One glutamate stands out on this target, an MmcQ/YjbR family DNA-binding protein from Planctomycetota: it is the only acidic residue in a largely helical binding site. The binder is an antibody Fv. The structures and binding effects described here come from prediction rather than measurement.

Target: MSPSAYRKLALALPETIEHEHMGHPDFRVGGRIFATLRPDAGLGMVRLFPAQQAEFVTQAPKVFSPVPGGWGQRGATYILLKPARAASVKAALLTAWLNTAPAKLIKKFQSGQ

Starting design: VH: QVQLQESGPGLVAPSQSLSITCTVSGFSLSVFGVNWVRQPPGKGLEWLGMILALGSTSYNSALKSRLSISKDNSKSQVFLKMNSLHTDDTARYYCARLIFRGFDYWGQGTTLTVSS VL: DIVLTQSPASLSASVGETVTITCRASGNIYKYLAWYQQKQGKSPQLLVYYADNLEDGVPSRFSGSGSGTQYSLKINSLQPDDFGSYYCQHIYSAPLTFGGGTKLEIK

Numbering runs sequentially along each chain, rather than by an antibody scheme. Binder residues are labelled heavy-chain or light-chain, and the residues they contact are the target's.

At the start, heavy-chain CDR-H2 hydrogen bonds to that glutamate, E55. CDR-H1 rests on the target's L94 and L98, CDR-H3 on F49 and N99, and light-chain tyrosines lie around F49, P50, Q73 and R74.

## Step 1: An added hydroxyl

Heavy-chain F32 packs against target L98, and heavy-chain I99 grazes F49. Is predicted binding stronger or weaker with F32Y/I99T?

Result: Stronger, and both substitutions carry forward.

The tyrosine keeps the L98 contact and adds a hydrogen bond to Q110, while the threonine still only brushes F49. Heavy-chain A53 also gains a backbone hydrogen bond to E55, and light-chain Y30 meets Q73. The tyrosine's hydroxyl is a plausible contributor, though the substitutions are not tested apart.

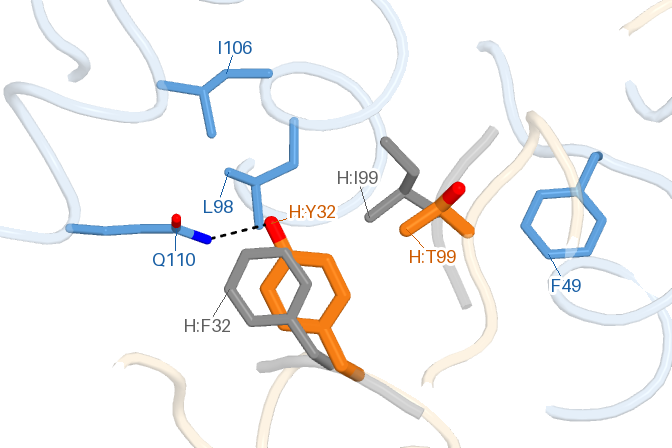
Heavy-chain F32Y/I99T near target F49, L98 and Q110, with old side chains gray, new ones orange and target residues blue. Here and below, any dashes link polar atoms that lie close in one sampled model; the discussion ignores those that don't recur across predictions.

## Step 2: Both CDR1 loops

Heavy-chain V31 touches target L94 and L98. Light-chain Y32 lies against F49, P50 and R74, hydrogen bonding to R74's backbone. Which is predicted to bind more strongly, heavy-chain V31L with light-chain Y32F or the best design so far?

Result: The variant appears stronger and becomes the new best.

Leucine keeps both contacts, perhaps fitting the hydrophobic patch more closely. Phenylalanine retains P50 and R74 but gives up F49 and the hydrogen bond, so that bond seems dispensable.

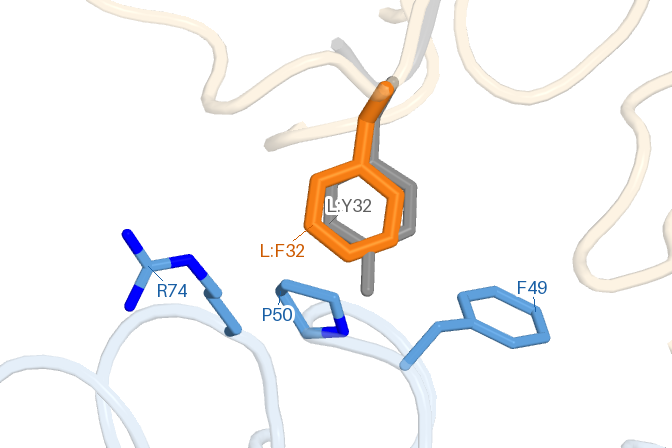
Light-chain Y32F beside target F49, P50 and R74.

## Step 3: CDR-H2 and CDR-H3

Heavy-chain A53 bonds to E55 through its backbone, heavy-chain F100 packs against F49 and N99, and heavy-chain F103 has no lasting target contact. What does A53I/F100Q/F103L do to modelled affinity?

Result: It increases, and all three substitutions are kept.

Isoleucine holds the E55 bond and reaches F56. Glutamine preserves the old packing and adds a hydrogen bond to N99's backbone, which a phenyl ring cannot offer. Heavy-chain L103 makes no steady contact, and heavy-chain L54 loses a backbone bond to Q59. Either new contact could explain the gain.

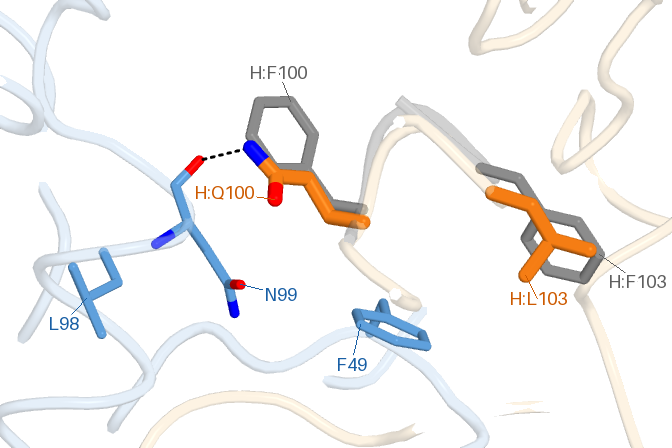
Heavy-chain F100Q/F103L with target F49, L98 and N99.

## Step 4: Trading leucine and phenylalanine

Heavy-chain L98 rests on F49, and light-chain F32 on P50 and R74. With heavy-chain L98F and light-chain F32L, is computed binding tighter, looser or the same?

Result: Looser, so the pair is dropped.

The new heavy-chain ring adds A51, while the light-chain leucine loses R74. A flat ring may suit that arginine better, but the cost could come from the combination.

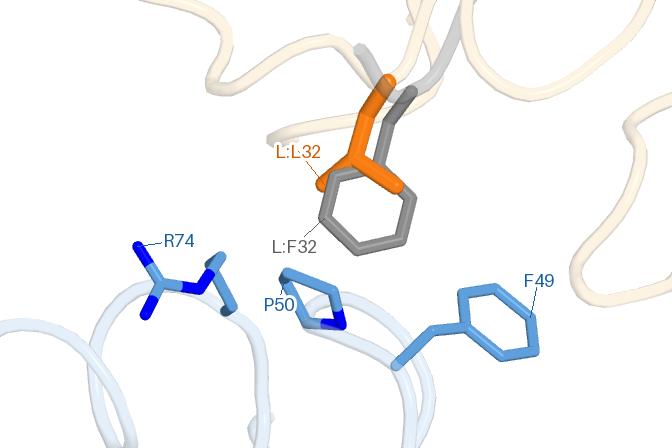
Light-chain F32L beside target F49, P50 and R74.

## Step 5: Across three loops

Heavy-chain L31 touches L94 and L98, and light-chain Y92 touches P50. Heavy-chain L54 packs against E55, F56 and Q59, with a backbone bond to E55. Should heavy-chain L31M/L54I with light-chain Y92R bind more strongly or more weakly?

Result: Much more weakly, by prediction, and none is kept.

Methionine trades L94 for F109 and Q110, and arginine adds hydrogen bonds to A51 and Q73. Isoleucine keeps the packing, but both it and heavy-chain S56 lose backbone bonds to E55, and the serine's Q59 bond goes too. Branching next to the backbone may disturb the loop's grip on the glutamate.

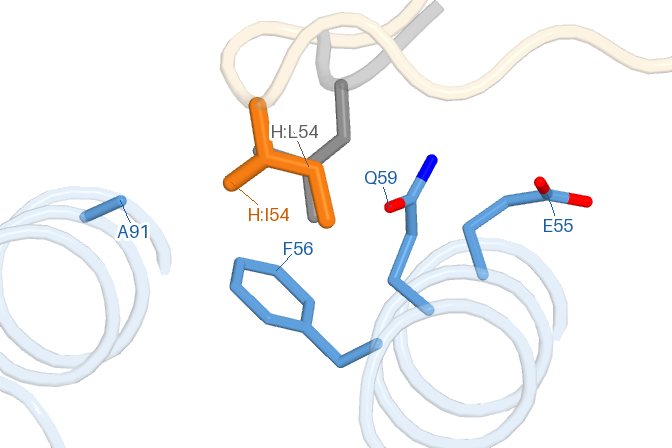
Heavy-chain L54I among target E55, F56, Q59 and A91.

## Step 6: Larger side chains

Heavy-chain T99 skims F49, and light-chain F32 contacts P50 and R74. How does heavy-chain T99L with light-chain F32W rank against the best design so far?

Result: The existing design is predicted to bind far more strongly, and stays.

Leucine still scarcely reaches F49, and tryptophan gains F49 but loses R74. Extra bulk may fit poorly, though these contacts hardly explain so large a drop.

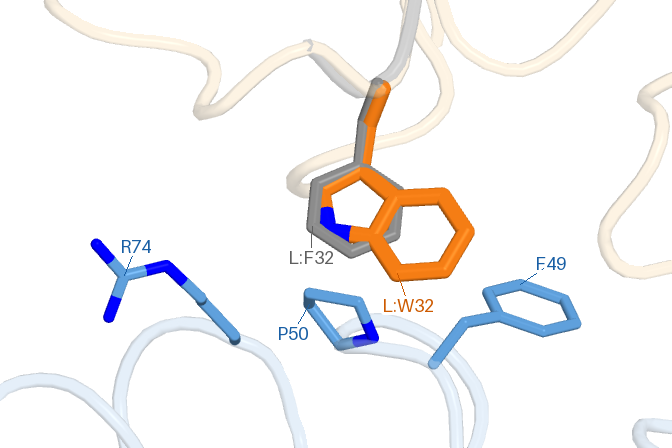
Light-chain F32W beside target F49, P50 and R74.

## Step 7: Three neighbors in CDR-H2

Heavy-chain L52 packs against E55. Heavy-chain I53 and L54 bond to it through their backbones and touch F56, with L54 also on Q59. How does L52H/I53L/L54V affect expected affinity?

Result: It falls sharply, and the variant is set aside.

Histidine contacts E55 and F56, but the other two new residues only graze the target. All four backbone bonds from heavy-chain positions 53 to 56 to E55 vanish. A new bond from heavy-chain S58 to E55 apparently cannot replace that network.

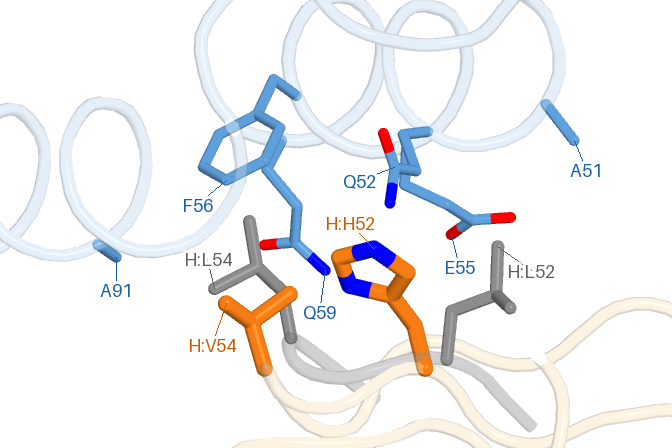
Heavy-chain L52H/L54V around target A51, E55, F56 and Q59.

## Step 8: Two returns and a ring

Heavy-chain L31 sits on L94 and L98, heavy-chain L54 on E55, F56 and Q59, and light-chain F32 on P50 and R74. What is the predicted verdict on heavy-chain L31V/L54F with light-chain F32Y: tighter, looser or the same?

Result: Looser, leaving the best design unchanged.

Phenylalanine preserves leucine's contacts, including the E55 bond. Valine misses L94, and tyrosine regains F49 and the R74 backbone bond but no longer packs against R74. Undoing step 2 probably accounts for some of the loss.

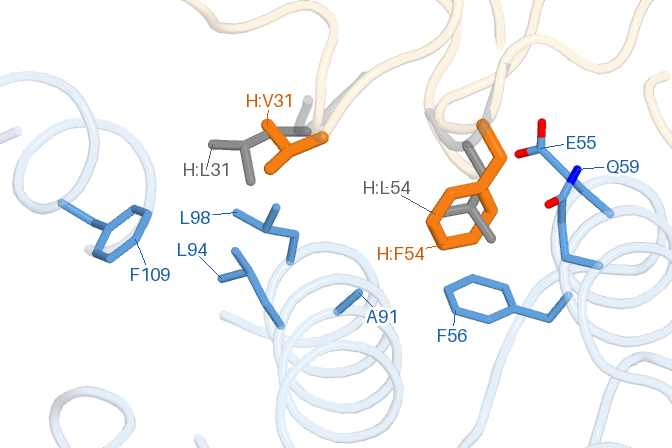
Heavy-chain L31V/L54F with target E55, F56, Q59, L94 and L98.

## Step 9: Position 32 in each chain

Heavy-chain Y32 touches L98 and bonds to Q110, while light-chain F32 covers P50 and R74. Is modelled binding stronger or weaker with heavy-chain Y32H and light-chain F32R?

Result: Far weaker, and neither is retained.

Histidine keeps Q110 but loses L98, and arginine merely brushes F49. Heavy-chain I53 and L98 lose their contacts too. Reduced hydrophobic packing is a likely cause, perhaps worsened by placing a positive charge near R74.

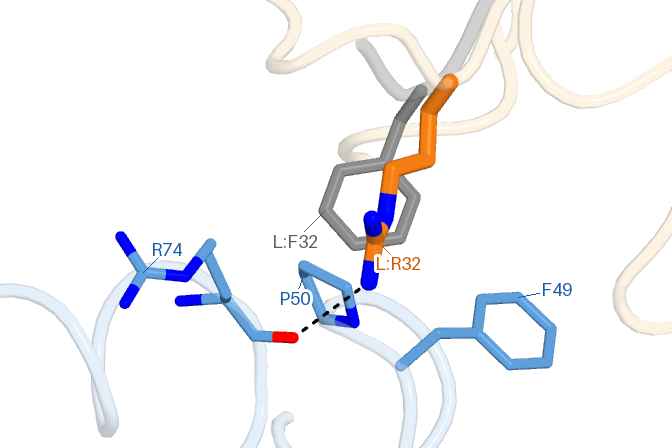
Light-chain F32R beside target F49, P50 and R74.

## Step 10: Around the glutamate

Heavy-chain L52, L54 and S56 all pack against E55. The last two also hydrogen bond to it, and S56 bonds to Q59. Which should bind more strongly, L52A/L54S/S56N or the best design so far?

Result: The best design so far, by a wide predicted margin.

The variant cannot be placed reliably on the target, so its contacts are unknown. Shrinking both leucines may remove the packing that seats this loop.

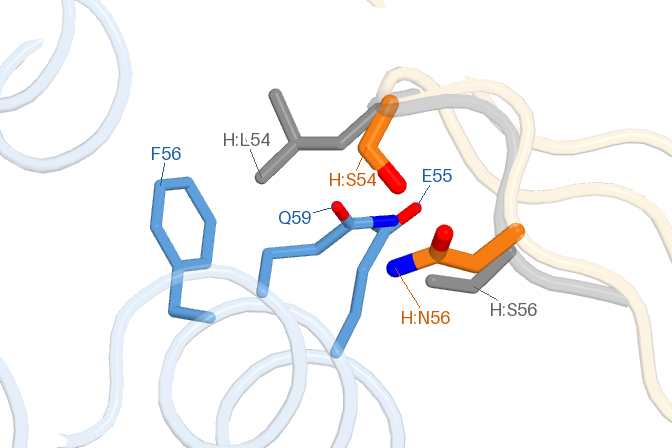
Heavy-chain L54S/S56N, overlaid on the earlier design's pose, near target E55, F56 and Q59.

## Step 11: A light-chain pair

Light-chain F32 touches P50 and R74, while light-chain L96 has no consistent target contact. What happens to computed affinity with F32Y/L96F?

Result: It decreases, so both are discarded.

The new phenylalanine reaches A51. Tyrosine again bonds to R74's backbone without packing against that residue. Together with steps 2 and 8, this suggests phenylalanine suits the spot better, although no step isolates it.

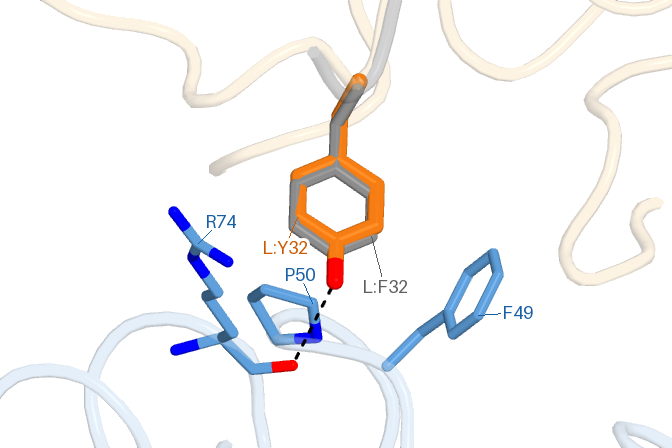
Light-chain F32Y beside target F49, P50 and R74.

## Step 12: An amide and a leucine

Heavy-chain L31 contacts L94 and L98, and light-chain F32 contacts P50 and R74. Is binding expected to be tighter, looser or the same with heavy-chain L31Q and light-chain F32L?

Result: About the same, so the best design stands.

Glutamine keeps L98 and bonds to Q110, while heavy-chain Y32 loses its own Q110 bond. The light-chain leucine touches only P50, and heavy-chain L52 gains A51. Losing R74 therefore seems tolerable here, and F32L alone may not explain step 4.

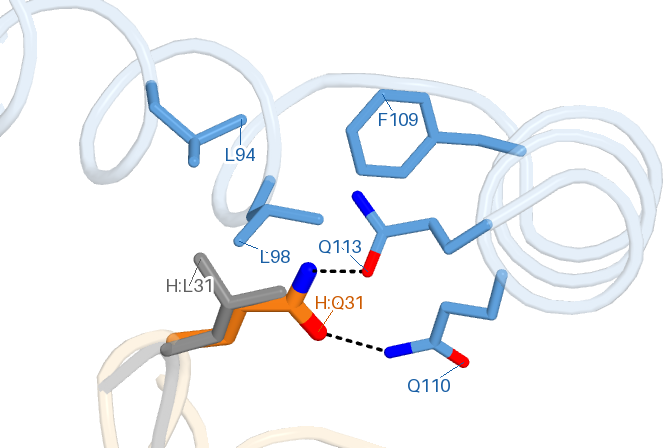
Heavy-chain L31Q near target L94, L98, F109 and Q110.

## Step 13: All three heavy-chain CDRs

Heavy-chain L31 lies on L94 and L98, heavy-chain I53 bonds to E55 and touches F56, and heavy-chain L98 meets F49. Does L31S/I53V/L98F make predicted binding stronger or weaker?

Result: Neither; it is about equal, and the variant is not adopted.

Serine makes only glancing contact, valine preserves isoleucine's interactions, and phenylalanine adds A51. Heavy-chain Y32 loses Q110, and light-chain Y30 loses its Q73 packing. The extra ring contact may offset these losses, or they may matter little.

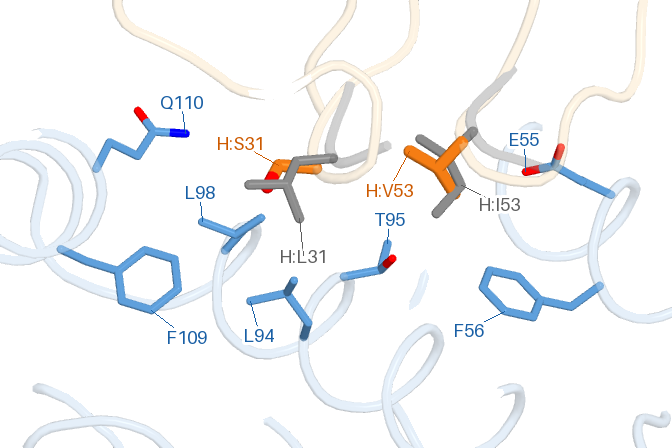
Heavy-chain L31S/I53V with target E55, F56, L94 and L98.

## Step 14: Moving a charge

Heavy-chain L54 nestles against E55, F56 and Q59, while heavy-chain R97 just reaches Q110. Does L54R/R97L rank above or below the best design so far in modelled binding?

Result: Below, and it is not carried forward.

The new arginine keeps the E55 backbone bond and adds hydrogen bonds to Q59, yet shows no salt bridge to E55. The new leucine makes no steady contact. Putting a charge beside F56 may be costly, or heavy-chain R97 may support its own loop.

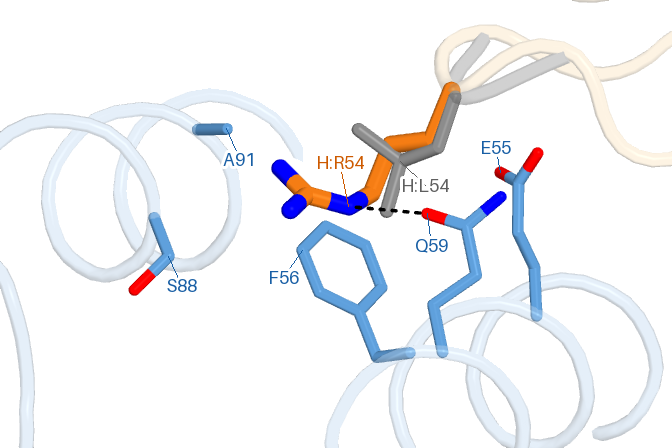
Heavy-chain L54R among target E55, F56, Q59 and A91.

## Step 15: Proline, histidine and aspartate

Heavy-chain Y32 touches L98 and bonds to Q110, which heavy-chain R97 grazes. Heavy-chain Q100 packs against F49 and N99, bonding to N99's backbone. How does Y32P/R97H/Q100D change predicted affinity?

Result: It drops steeply, and the variant is rejected.

Proline keeps L98, but neither it nor histidine engages Q110. Aspartate retains the packing and bonds to N99 through its own backbone. The binder shifts, pulling heavy-chain L31 off L94 and bringing heavy-chain R101 near target R32. Repulsion between those arginines and proline's rigid backbone could both contribute.

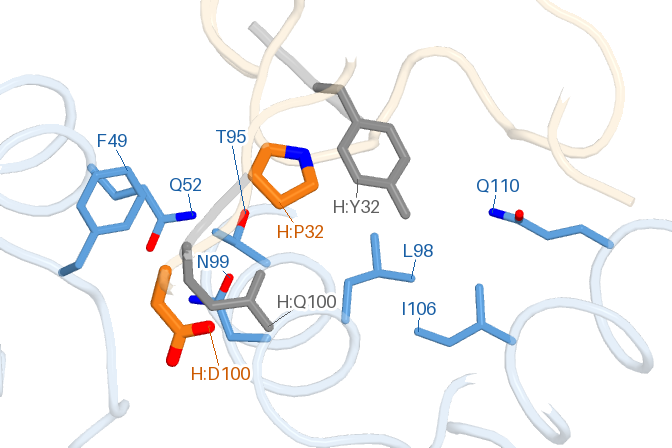
Heavy-chain Y32P/Q100D with target F49, L98, N99 and Q110.

## What this target wants

The overall best is the step 3 design, carrying heavy-chain V31L/F32Y/A53I/I99T/F100Q/F103L and light-chain Y32F. It is predicted to bind far more strongly than the start, with a confidently modelled interface.

Final design: VH: QVQLQESGPGLVAPSQSLSITCTVSGFSLSLYGVNWVRQPPGKGLEWLGMILILGSTSYNSALKSRLSISKDNSKSQVFLKMNSLHTDDTARYYCARLTQRGLDYWGQGTTLTVSS VL: DIVLTQSPASLSASVGETVTITCRASGNIYKFLAWYQQKQGKSPQLLVYYADNLEDGVPSRFSGSGSGTQYSLKINSLQPDDFGSYYCQHIYSAPLTFGGGTKLEIK

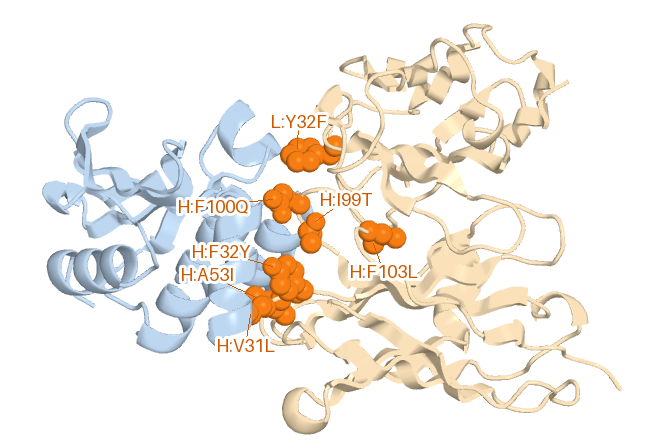
The final complex, with the target pale blue, the binder pale orange and side chains that differ from the start as orange spheres.

The predictions favor a loop that surrounds E55 with backbone hydrogen bonds from heavy-chain positions 53 to 56. Heavy-chain L52 and S56 pack against the glutamate, while isoleucine or valine at 53 and leucine at 54 cover F56. Every variant replacing that leucine fares worse, though always alongside other substitutions.

Elsewhere, they favor side chains that combine packing with a hydrogen bond: heavy-chain Y32 for target L98 and Q110, and heavy-chain Q100 for F49 and N99. Heavy-chain L31 covers L94 and L98 but appears more replaceable. Light-chain position 32 seems best served by phenylalanine against P50 and R74, although leucine can be tolerated.

The predictions argue against loosening the E55 network, putting tryptophan or arginine at light-chain position 32, and giving up hydrophobic packing simply to add hydrogen bonds.